The binder covers a largely helical surface near the start of a bacterial DUF2087 domain-containing protein, where nonpolar side chains lie among charged ones, with loops alongside. It is a 94-residue minibinder that meets this surface with its third and fourth helices. All structures and binding effects here come from computation, not from experiment.

Target sequence: MFFPPIPLIRREHIIMKLMLAGADSPETAMTLADAGVINPCGFRRITQALVGRGCLGRTDDDRYYIR

Starting binder sequence: DLEEAIDRLEEKLKTGGFYDFDELYERLAEIARQAAAEGFRLVRDFARNAAEAIRFLREERAAGKISEEELEEVREEIISAVPDFRELERIERQ

The predicted pose of the binder on its target:
């Protein structure tokens, strides 16, 4: 199953920013804004889908890391 | 080489070439090919996915399916990828 163009670029953008920021565990998790994600409050359905699919982890205080 | 391909994308973006989708596709595909040849997997994957997205974007914009806000978001994300490509290359070279 493949993504439409906008969600595809957004997913790769989030993953790349978190990876470069070192957010790879619950201990190193950070907000999307701190990771440098463009429009961090936008496209929340894409962010939620990434967490639900296990691509990202989310902490109780809305910080994210790559799995 | 990969550094030259990244530089060419940056130059195109600085001269307002985001809306030249054929040229933008070629710049991203070149980055993907160079990254694959030199073993930079993360750069390769992003550039491939971005090139594929640009290929569809032309059709969807022409069909009125892409808002200007969405298009600007994609533009900003691709522009921000230039320094990220350089950083990933540096990290993966270690």
């Amino acid at each position: 199953m493949f993504f439409p163009p906008i969600p595809l670029i957004r997913r790769e953008h989030i993953i790349m920013k978190l990876m470069l920021a070192g957010a790879d565990s619950p201990e190193t998790a950070m907000t999307l804004a701190d990771a440098g994600v463009i429009n961090p409050c936008g496209f929340r359905r894409i962010t939620q889908a990434l967490v639900g699919r296990g691509c990202l982890g989310r902490t109780d205080d809305d910080r994210y890391y790559i799995r | 080489d990969l550094e030259e391909a990244i530089d060419r994308l940056e130059e195109k973006l600085k001269t307002g070439g985001f809306y030249d989708f054929d040229e933008l596709y070629e710049r991203l595909a070149e980055i993907a090919r160079q990254a694959a040849a030199e073993g930079f997997r993360l750069v390769r994957d992003f550039a491939r996915n971005a090139a594929e997205a640009i290929r569809f974007l032309r059709e969807e914009r022409a069909a009125g399916k892409i808002s200007e806000e969405e298009l600007e978001e994609v533009r900003e994300e691709i522009i921000s990828a230039v320094p990220d490509f350089r950083e990933l290359e540096r990290i993966e070279r270690q």

Each variant changes the binder in the best design so far and is compared with that design.

## Position 84

What happens on changing aspartate 84 to methionine? The variant is a far poorer predicted binder. Asp84, in helix 4, lies against the target's Met16, Lys17 and Leu20 and forms a salt bridge with that lysine. Methionine cannot pair charges, which may be why no reliable binding arrangement emerges.

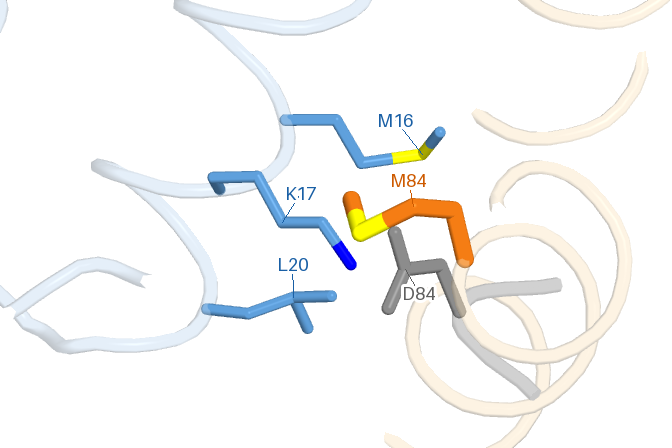
Aspartate 84 (gray) to methionine (orange), overlaid on the earlier design's pose, with target Met16, Lys17 and Leu20 in blue. Throughout, dashed lines are the polar contacts of just the one model drawn; the description keeps to bonds found in a majority of the models.

## Positions 77 and 80

What about glutamate 77 to serine with serine 80 to glutamine? The pair is inferior by the score. In helix 4, Gln80 hydrogen-bonds to target Lys17, but short Ser77 keeps only target His13, giving up Ile9, Ile38 and a salt bridge to Arg10. Binder Glu73 loses its Arg10 bridge too, and these losses probably outweigh the gain.

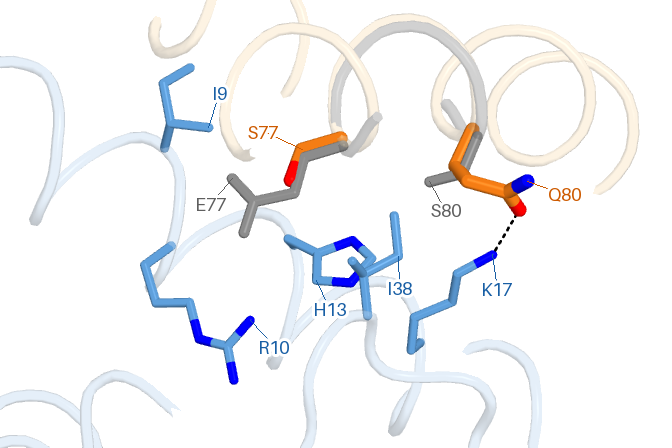
Glutamate 77 to serine and serine 80 to glutamine, with target Arg10, His13 and Lys17.

## Positions 46 and 73

How do phenylalanine 46 to tyrosine and glutamate 73 to histidine fare? The score is about level, so neither is kept. Tyr46 touches target Glu12 and Met16 as phenylalanine does. His73 trades the salt bridge with target Arg10 for contact with Asn39, suggesting that this particular bridge is dispensable.

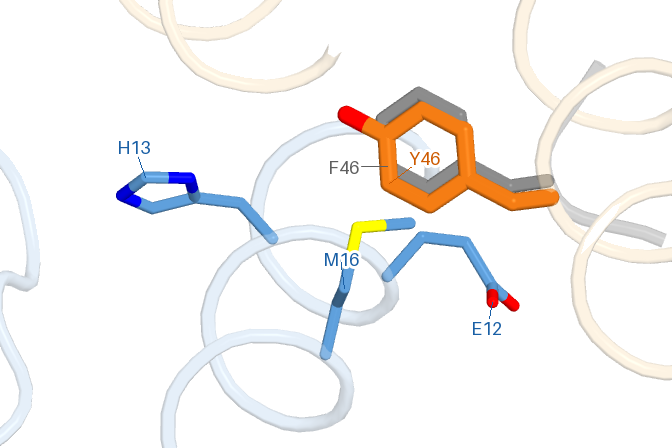
Phenylalanine 46 to tyrosine, beside target Glu12, His13 and Met16.

## Position 84 again

What follows from changing aspartate 84 to glycine? By the score, this is far inferior. Glycine has no side chain to cover target Met16 and Leu20 or pair with Lys17, and it may loosen the helix. The binder's placement becomes uncertain.

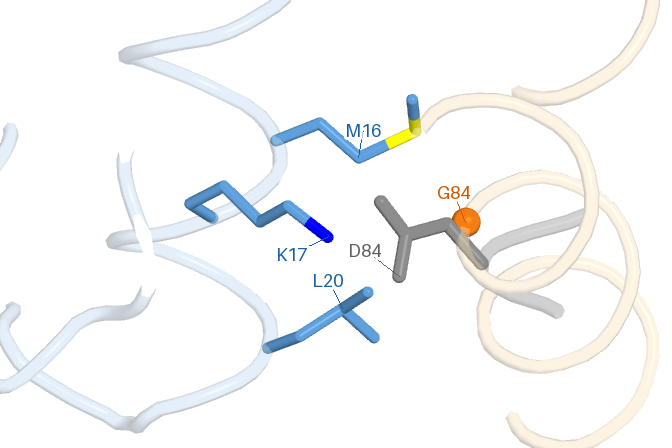
Aspartate 84 to glycine, overlaid on the earlier pose, with target Met16, Lys17 and Leu20.

## Positions 53 and 73

What comes of alanine 53 to glycine plus glutamate 73 to phenylalanine? They give a better predicted binder, and both carry forward. Gly53, in helix 3, only grazes target Pro5, Leu8 and Ile9, while Phe73 rests on target Asn39 and Phe43 without the Arg10 bridge. Binder Glu52 and Ile54 now reach target Leu8 and Ile9, and binder Ser80 hydrogen-bonds to target Lys17. The helices may settle closer, though neither change can be credited alone.

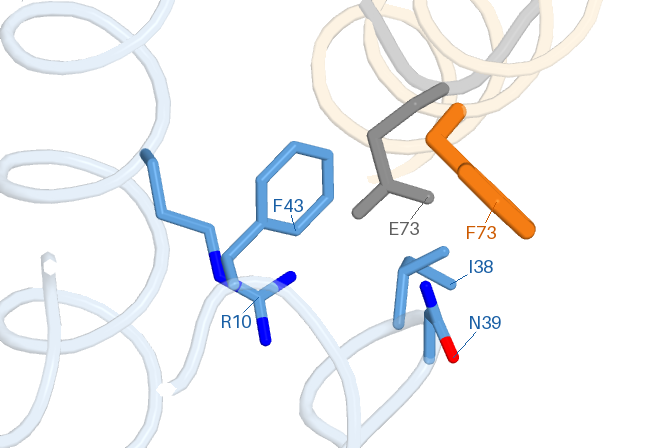
Glutamate 73 to phenylalanine, near target Arg10, Asn39 and Phe43.

## Position 53

And glycine 53 to tryptophan? Predicted binding is far poorer, with no dependable model of the complex. The large ring probably cannot fit where helix 3 passes target Pro5, Leu8 and Ile9.

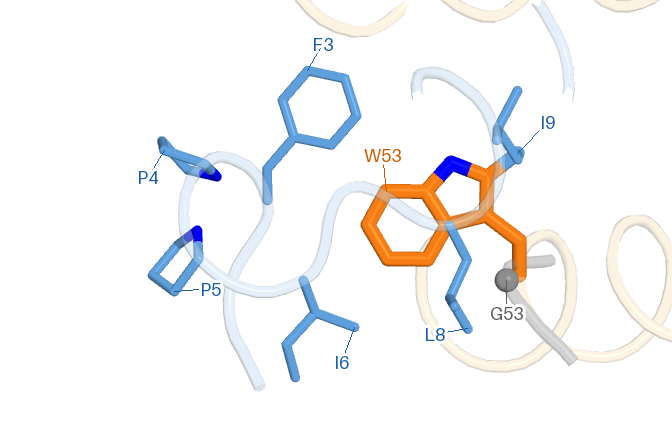
Glycine 53 to tryptophan, with target Pro5, Leu8 and Ile9.

## Positions 49 and 88

What do asparagine 49 to glutamine and leucine 88 to methionine do? They make the design inferior by the score. The longer Gln49 loses a hydrogen bond to target Glu12 and contact with Leu8, while Met88 exchanges target Leu20 for Met19. Either shift could be responsible.

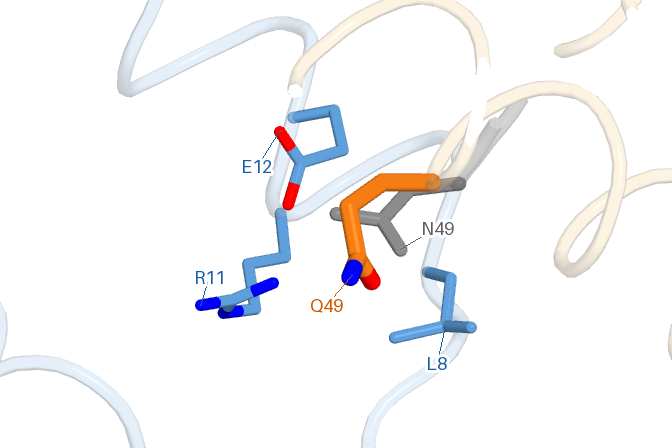
Asparagine 49 to glutamine, beside target Leu8, Arg11 and Glu12.

## Positions 52 and 60

How does the design take glutamate 52 to tyrosine with glutamate 60 to leucine? It becomes a poorer predicted binder. Both helix 3 positions keep their target partners, Leu8 for 52 and Phe3 and Pro5 for 60, so local contacts explain little. Farther away, binder Ser80 loses its hydrogen bond to target Lys17, which may contribute.

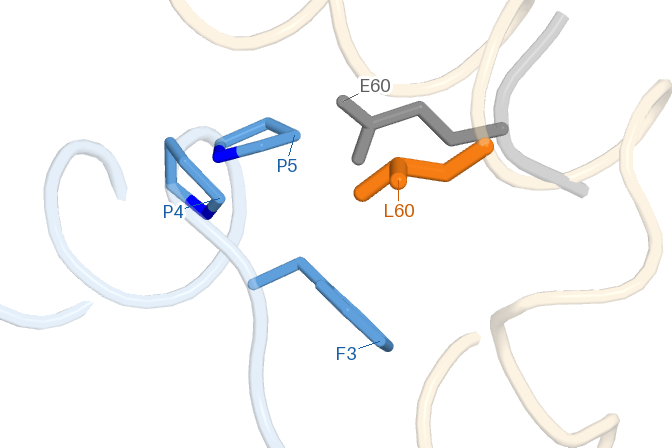
Glutamate 60 to leucine, near target Phe3, Pro4 and Pro5.

## Positions 46 and 70

What of phenylalanine 46 to leucine and glutamate 70 to methionine? This variant is far inferior by the score and cannot be placed reliably. Phe46 spreads across target Glu12, Ile15, Met16 and Met19, whereas Glu70 only brushes target Phe43. Losing the broad ring seems the likelier cause, although the changes are not tested separately.

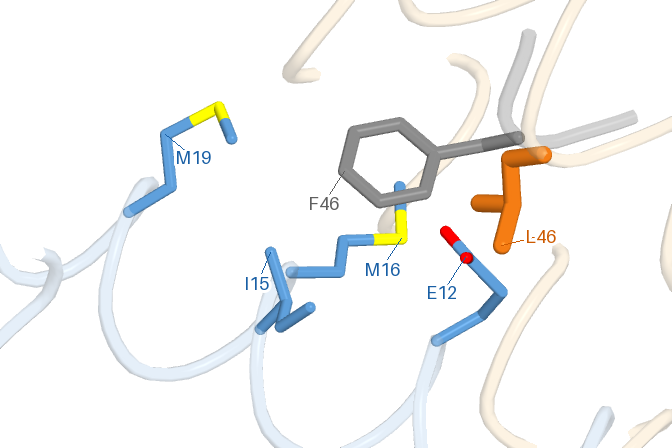
Phenylalanine 46 to leucine, with target Glu12, Ile15, Met16 and Met19.

## Position 73

Where does changing phenylalanine 73 to asparagine lead? The result is superior by the score and becomes the best design so far. Asn73 still touches target Phe43 but no longer lies against Asn39, and binder Asn49 leaves target Leu8. These contacts do not explain the gain; perhaps a small amide better suits this partly polar loop region.

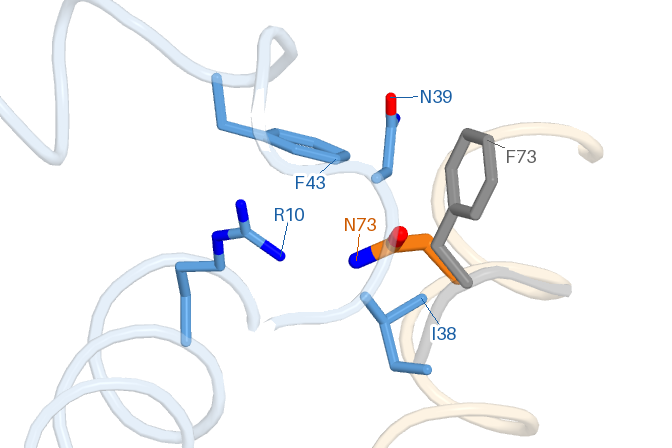
Phenylalanine 73 to asparagine, near target Arg10, Asn39 and Phe43.

## Positions 53 and 84

What results from glycine 53 to valine with aspartate 84 to leucine? A far poorer predicted binder results, its position on the target unresolved. Valine may crowd target Pro5 and Ile9, while leucine cannot form the salt bridge to target Lys17. Both readings fit the earlier single changes.

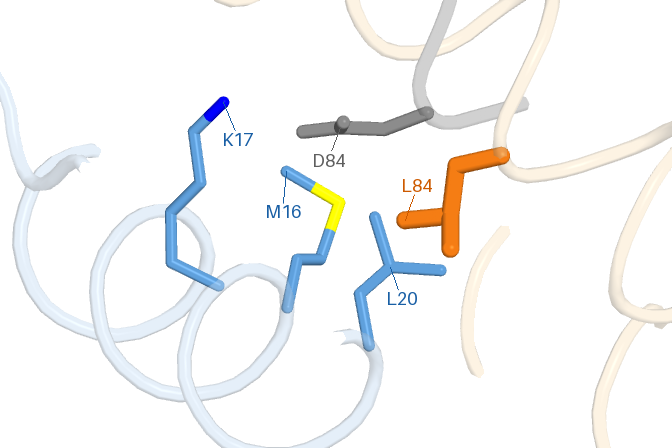
Aspartate 84 to leucine, beside target Met16, Lys17 and Leu20.

## Position 56

How does phenylalanine 56 to aspartate turn out? It is far inferior by the score. Both side chains touch target Pro5 from helix 3, so the contacts offer no explanation. A short, negatively charged group may be costly against this nonpolar patch.

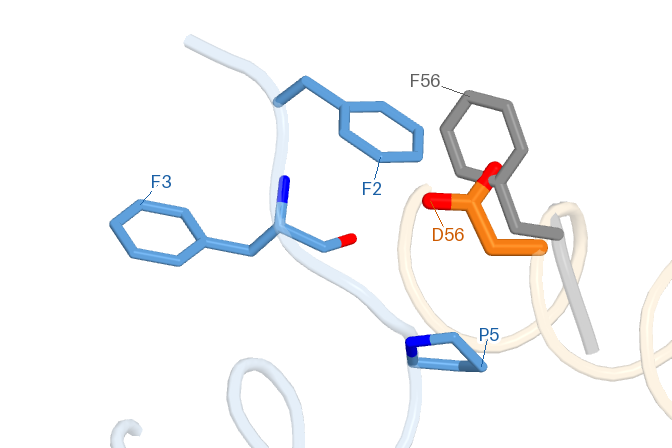
Phenylalanine 56 to aspartate, with target Phe2, Phe3 and Pro5.

## Positions 50 and 56

What about alanine 50 to leucine together with phenylalanine 56 to arginine? The design is a better predicted binder, and both changes stay. Ala50 hardly reaches target Ile9, whereas Leu50 rests on target Glu12. Arg56 keeps target Pro5, adds Leu8 and hydrogen-bonds to the Phe3 backbone, plausibly using both its long hydrocarbon stem and its polar tip. Binder Ser80 gains a backbone hydrogen bond to target Lys17, though contacts with target Ile15 and Met19 disappear. Credit belongs to the pair.

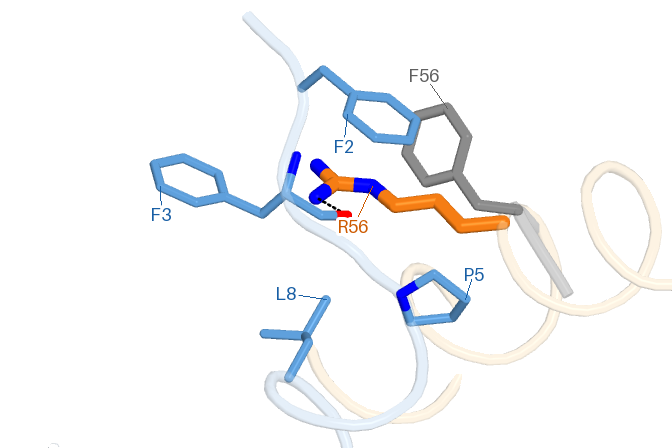
Phenylalanine 56 to arginine, near target Phe3, Pro5 and Leu8.

## Position 56 again

What is the effect of arginine 56 to leucine? Predicted binding is about the same, and arginine remains. Leucine keeps target Pro5 but loses Leu8 and the hydrogen bond to Phe3, so that bond appears optional.

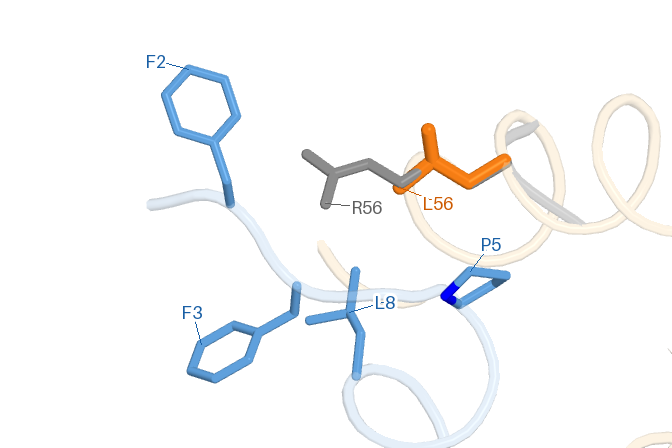
Arginine 56 to leucine, with target Phe3, Pro5 and Leu8.

## Positions 50 and 57

How do leucine 50 to phenylalanine and leucine 57 to tryptophan compare? Together they are inferior by the score. Phe50 reaches target Ile9, His13 and Met16 as well as Glu12, but Trp57 leaves target Pro5 and only skims Ile9. Binder Arg56 and Ser80 lose their backbone-mediated hydrogen bonds, suggesting that the added bulk shifts the fit.

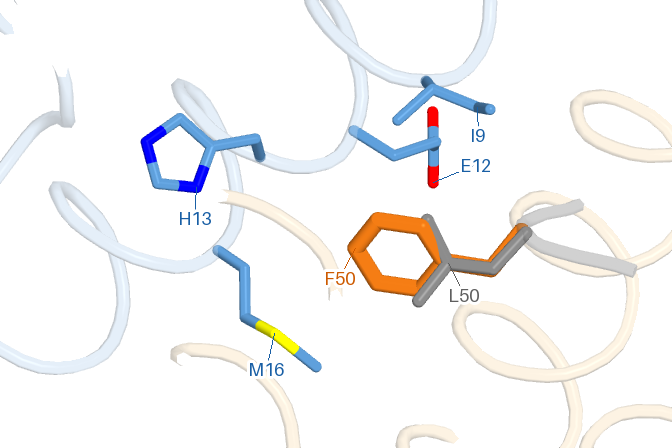
Leucine 50 to phenylalanine, beside target Ile9, Glu12, His13 and Met16.

## Positions 56 and 80

What happens with arginine 56 to valine and serine 80 to leucine? This is a poorer predicted binder. Val56 has no lasting hold on the target, and Leu80 loses serine's hydrogen bonds to target Lys17 while scarcely reaching His13 or Ile38. Valine's short reach, the lost hydroxyl or both may matter.

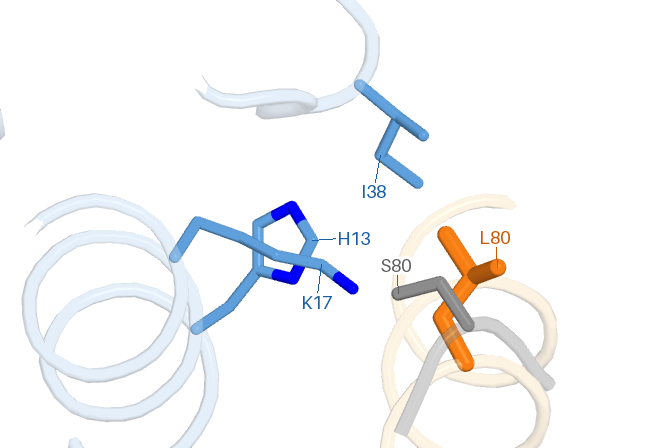
Serine 80 to leucine, near target His13, Lys17 and Ile38.

## Positions 57 and 77

And leucine 57 to methionine with glutamate 77 to arginine? The score marks this variant as far inferior. Met57 keeps target Pro5 and adds Ile9, but Arg77 loses target Ile38 and the salt bridge to Arg10. Binder Asn73 also loses a hydrogen bond to target Asn39. Reversing the charge beside a target arginine is a plausible cause, though not an isolated one.

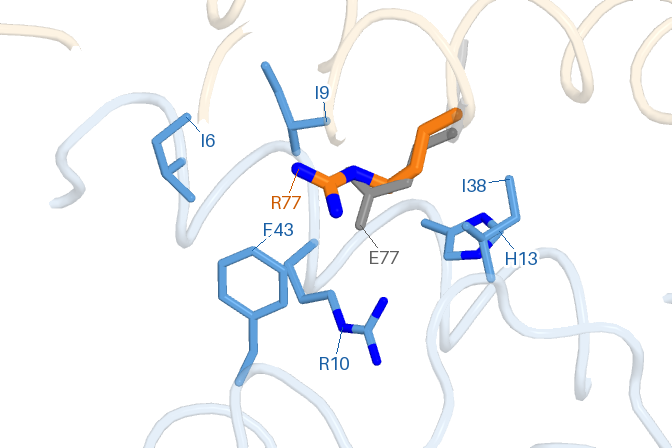
Glutamate 77 to arginine, with target Ile9, Arg10, His13 and Ile38.

## Positions 74 and 80

What do valine 74 to phenylalanine and serine 80 to leucine bring? They yield a poorer predicted binder. Phe74 extends from target Ile9 to Pro7 and Phe43, but Leu80 again forfeits the hydrogen bonds to target Lys17, and some contacts with target Phe3, Pro5 and Ile6 vanish. The extra nonpolar contact apparently does not compensate.

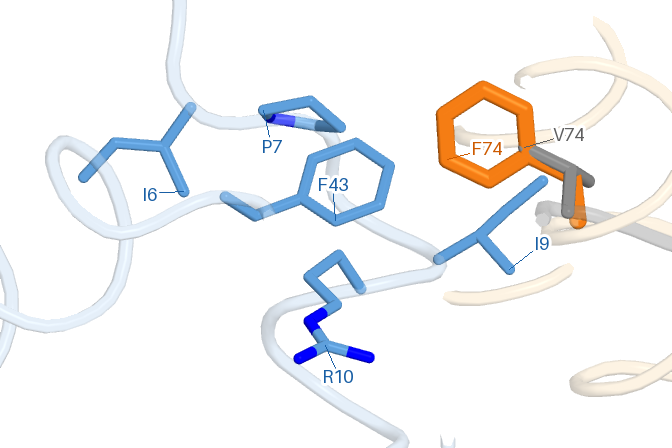
Valine 74 to phenylalanine, beside target Pro7, Ile9 and Phe43.

## The resulting design

Which design is best overall? It combines alanine 50 to leucine, alanine 53 to glycine, phenylalanine 56 to arginine and glutamate 73 to asparagine. It is a far better predicted binder than the start, with a confidently modelled interface.

Final binder sequence: DLEEAIDRLEEKLKTGGFYDFDELYERLAEIARQAAAEGFRLVRDFARNLAEGIRRLREERAAGKISEEELENVREEIISAVPDFRELERIERQ

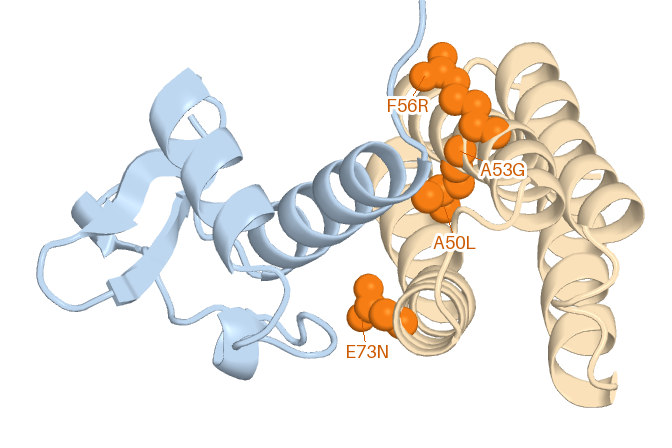
The final complex, with the target pale blue, the binder pale orange and side chains that differ from the start as orange spheres.

What does this target want from a binder? Along helix 4, the predictions favor polar partners: Glu77 for target Arg10, Asp84 and Ser80 for target Lys17, and a small amide at 73 beside target Asn39 and Phe43. Nonpolar Val74 and Leu88 cover target Ile9 and Met16.

Along helix 3, they favor an aromatic ring at 46 over target Glu12 and Met16, Asn49 and Leu50 against that glutamate, and very little bulk at 53. Position 56 appears to need a side chain that can lay a nonpolar surface on target Pro5, with arginine and leucine serving about equally.

The clearest things to avoid, by the predictions, are losing Asp84, tryptophan at 53 and aspartate at 56. Paired changes also argue, less directly, against removing the acid at 77, the hydroxyl at 80 or the ring at 46, and against adding large rings at 50, 57 or 74 simply to touch more of the target.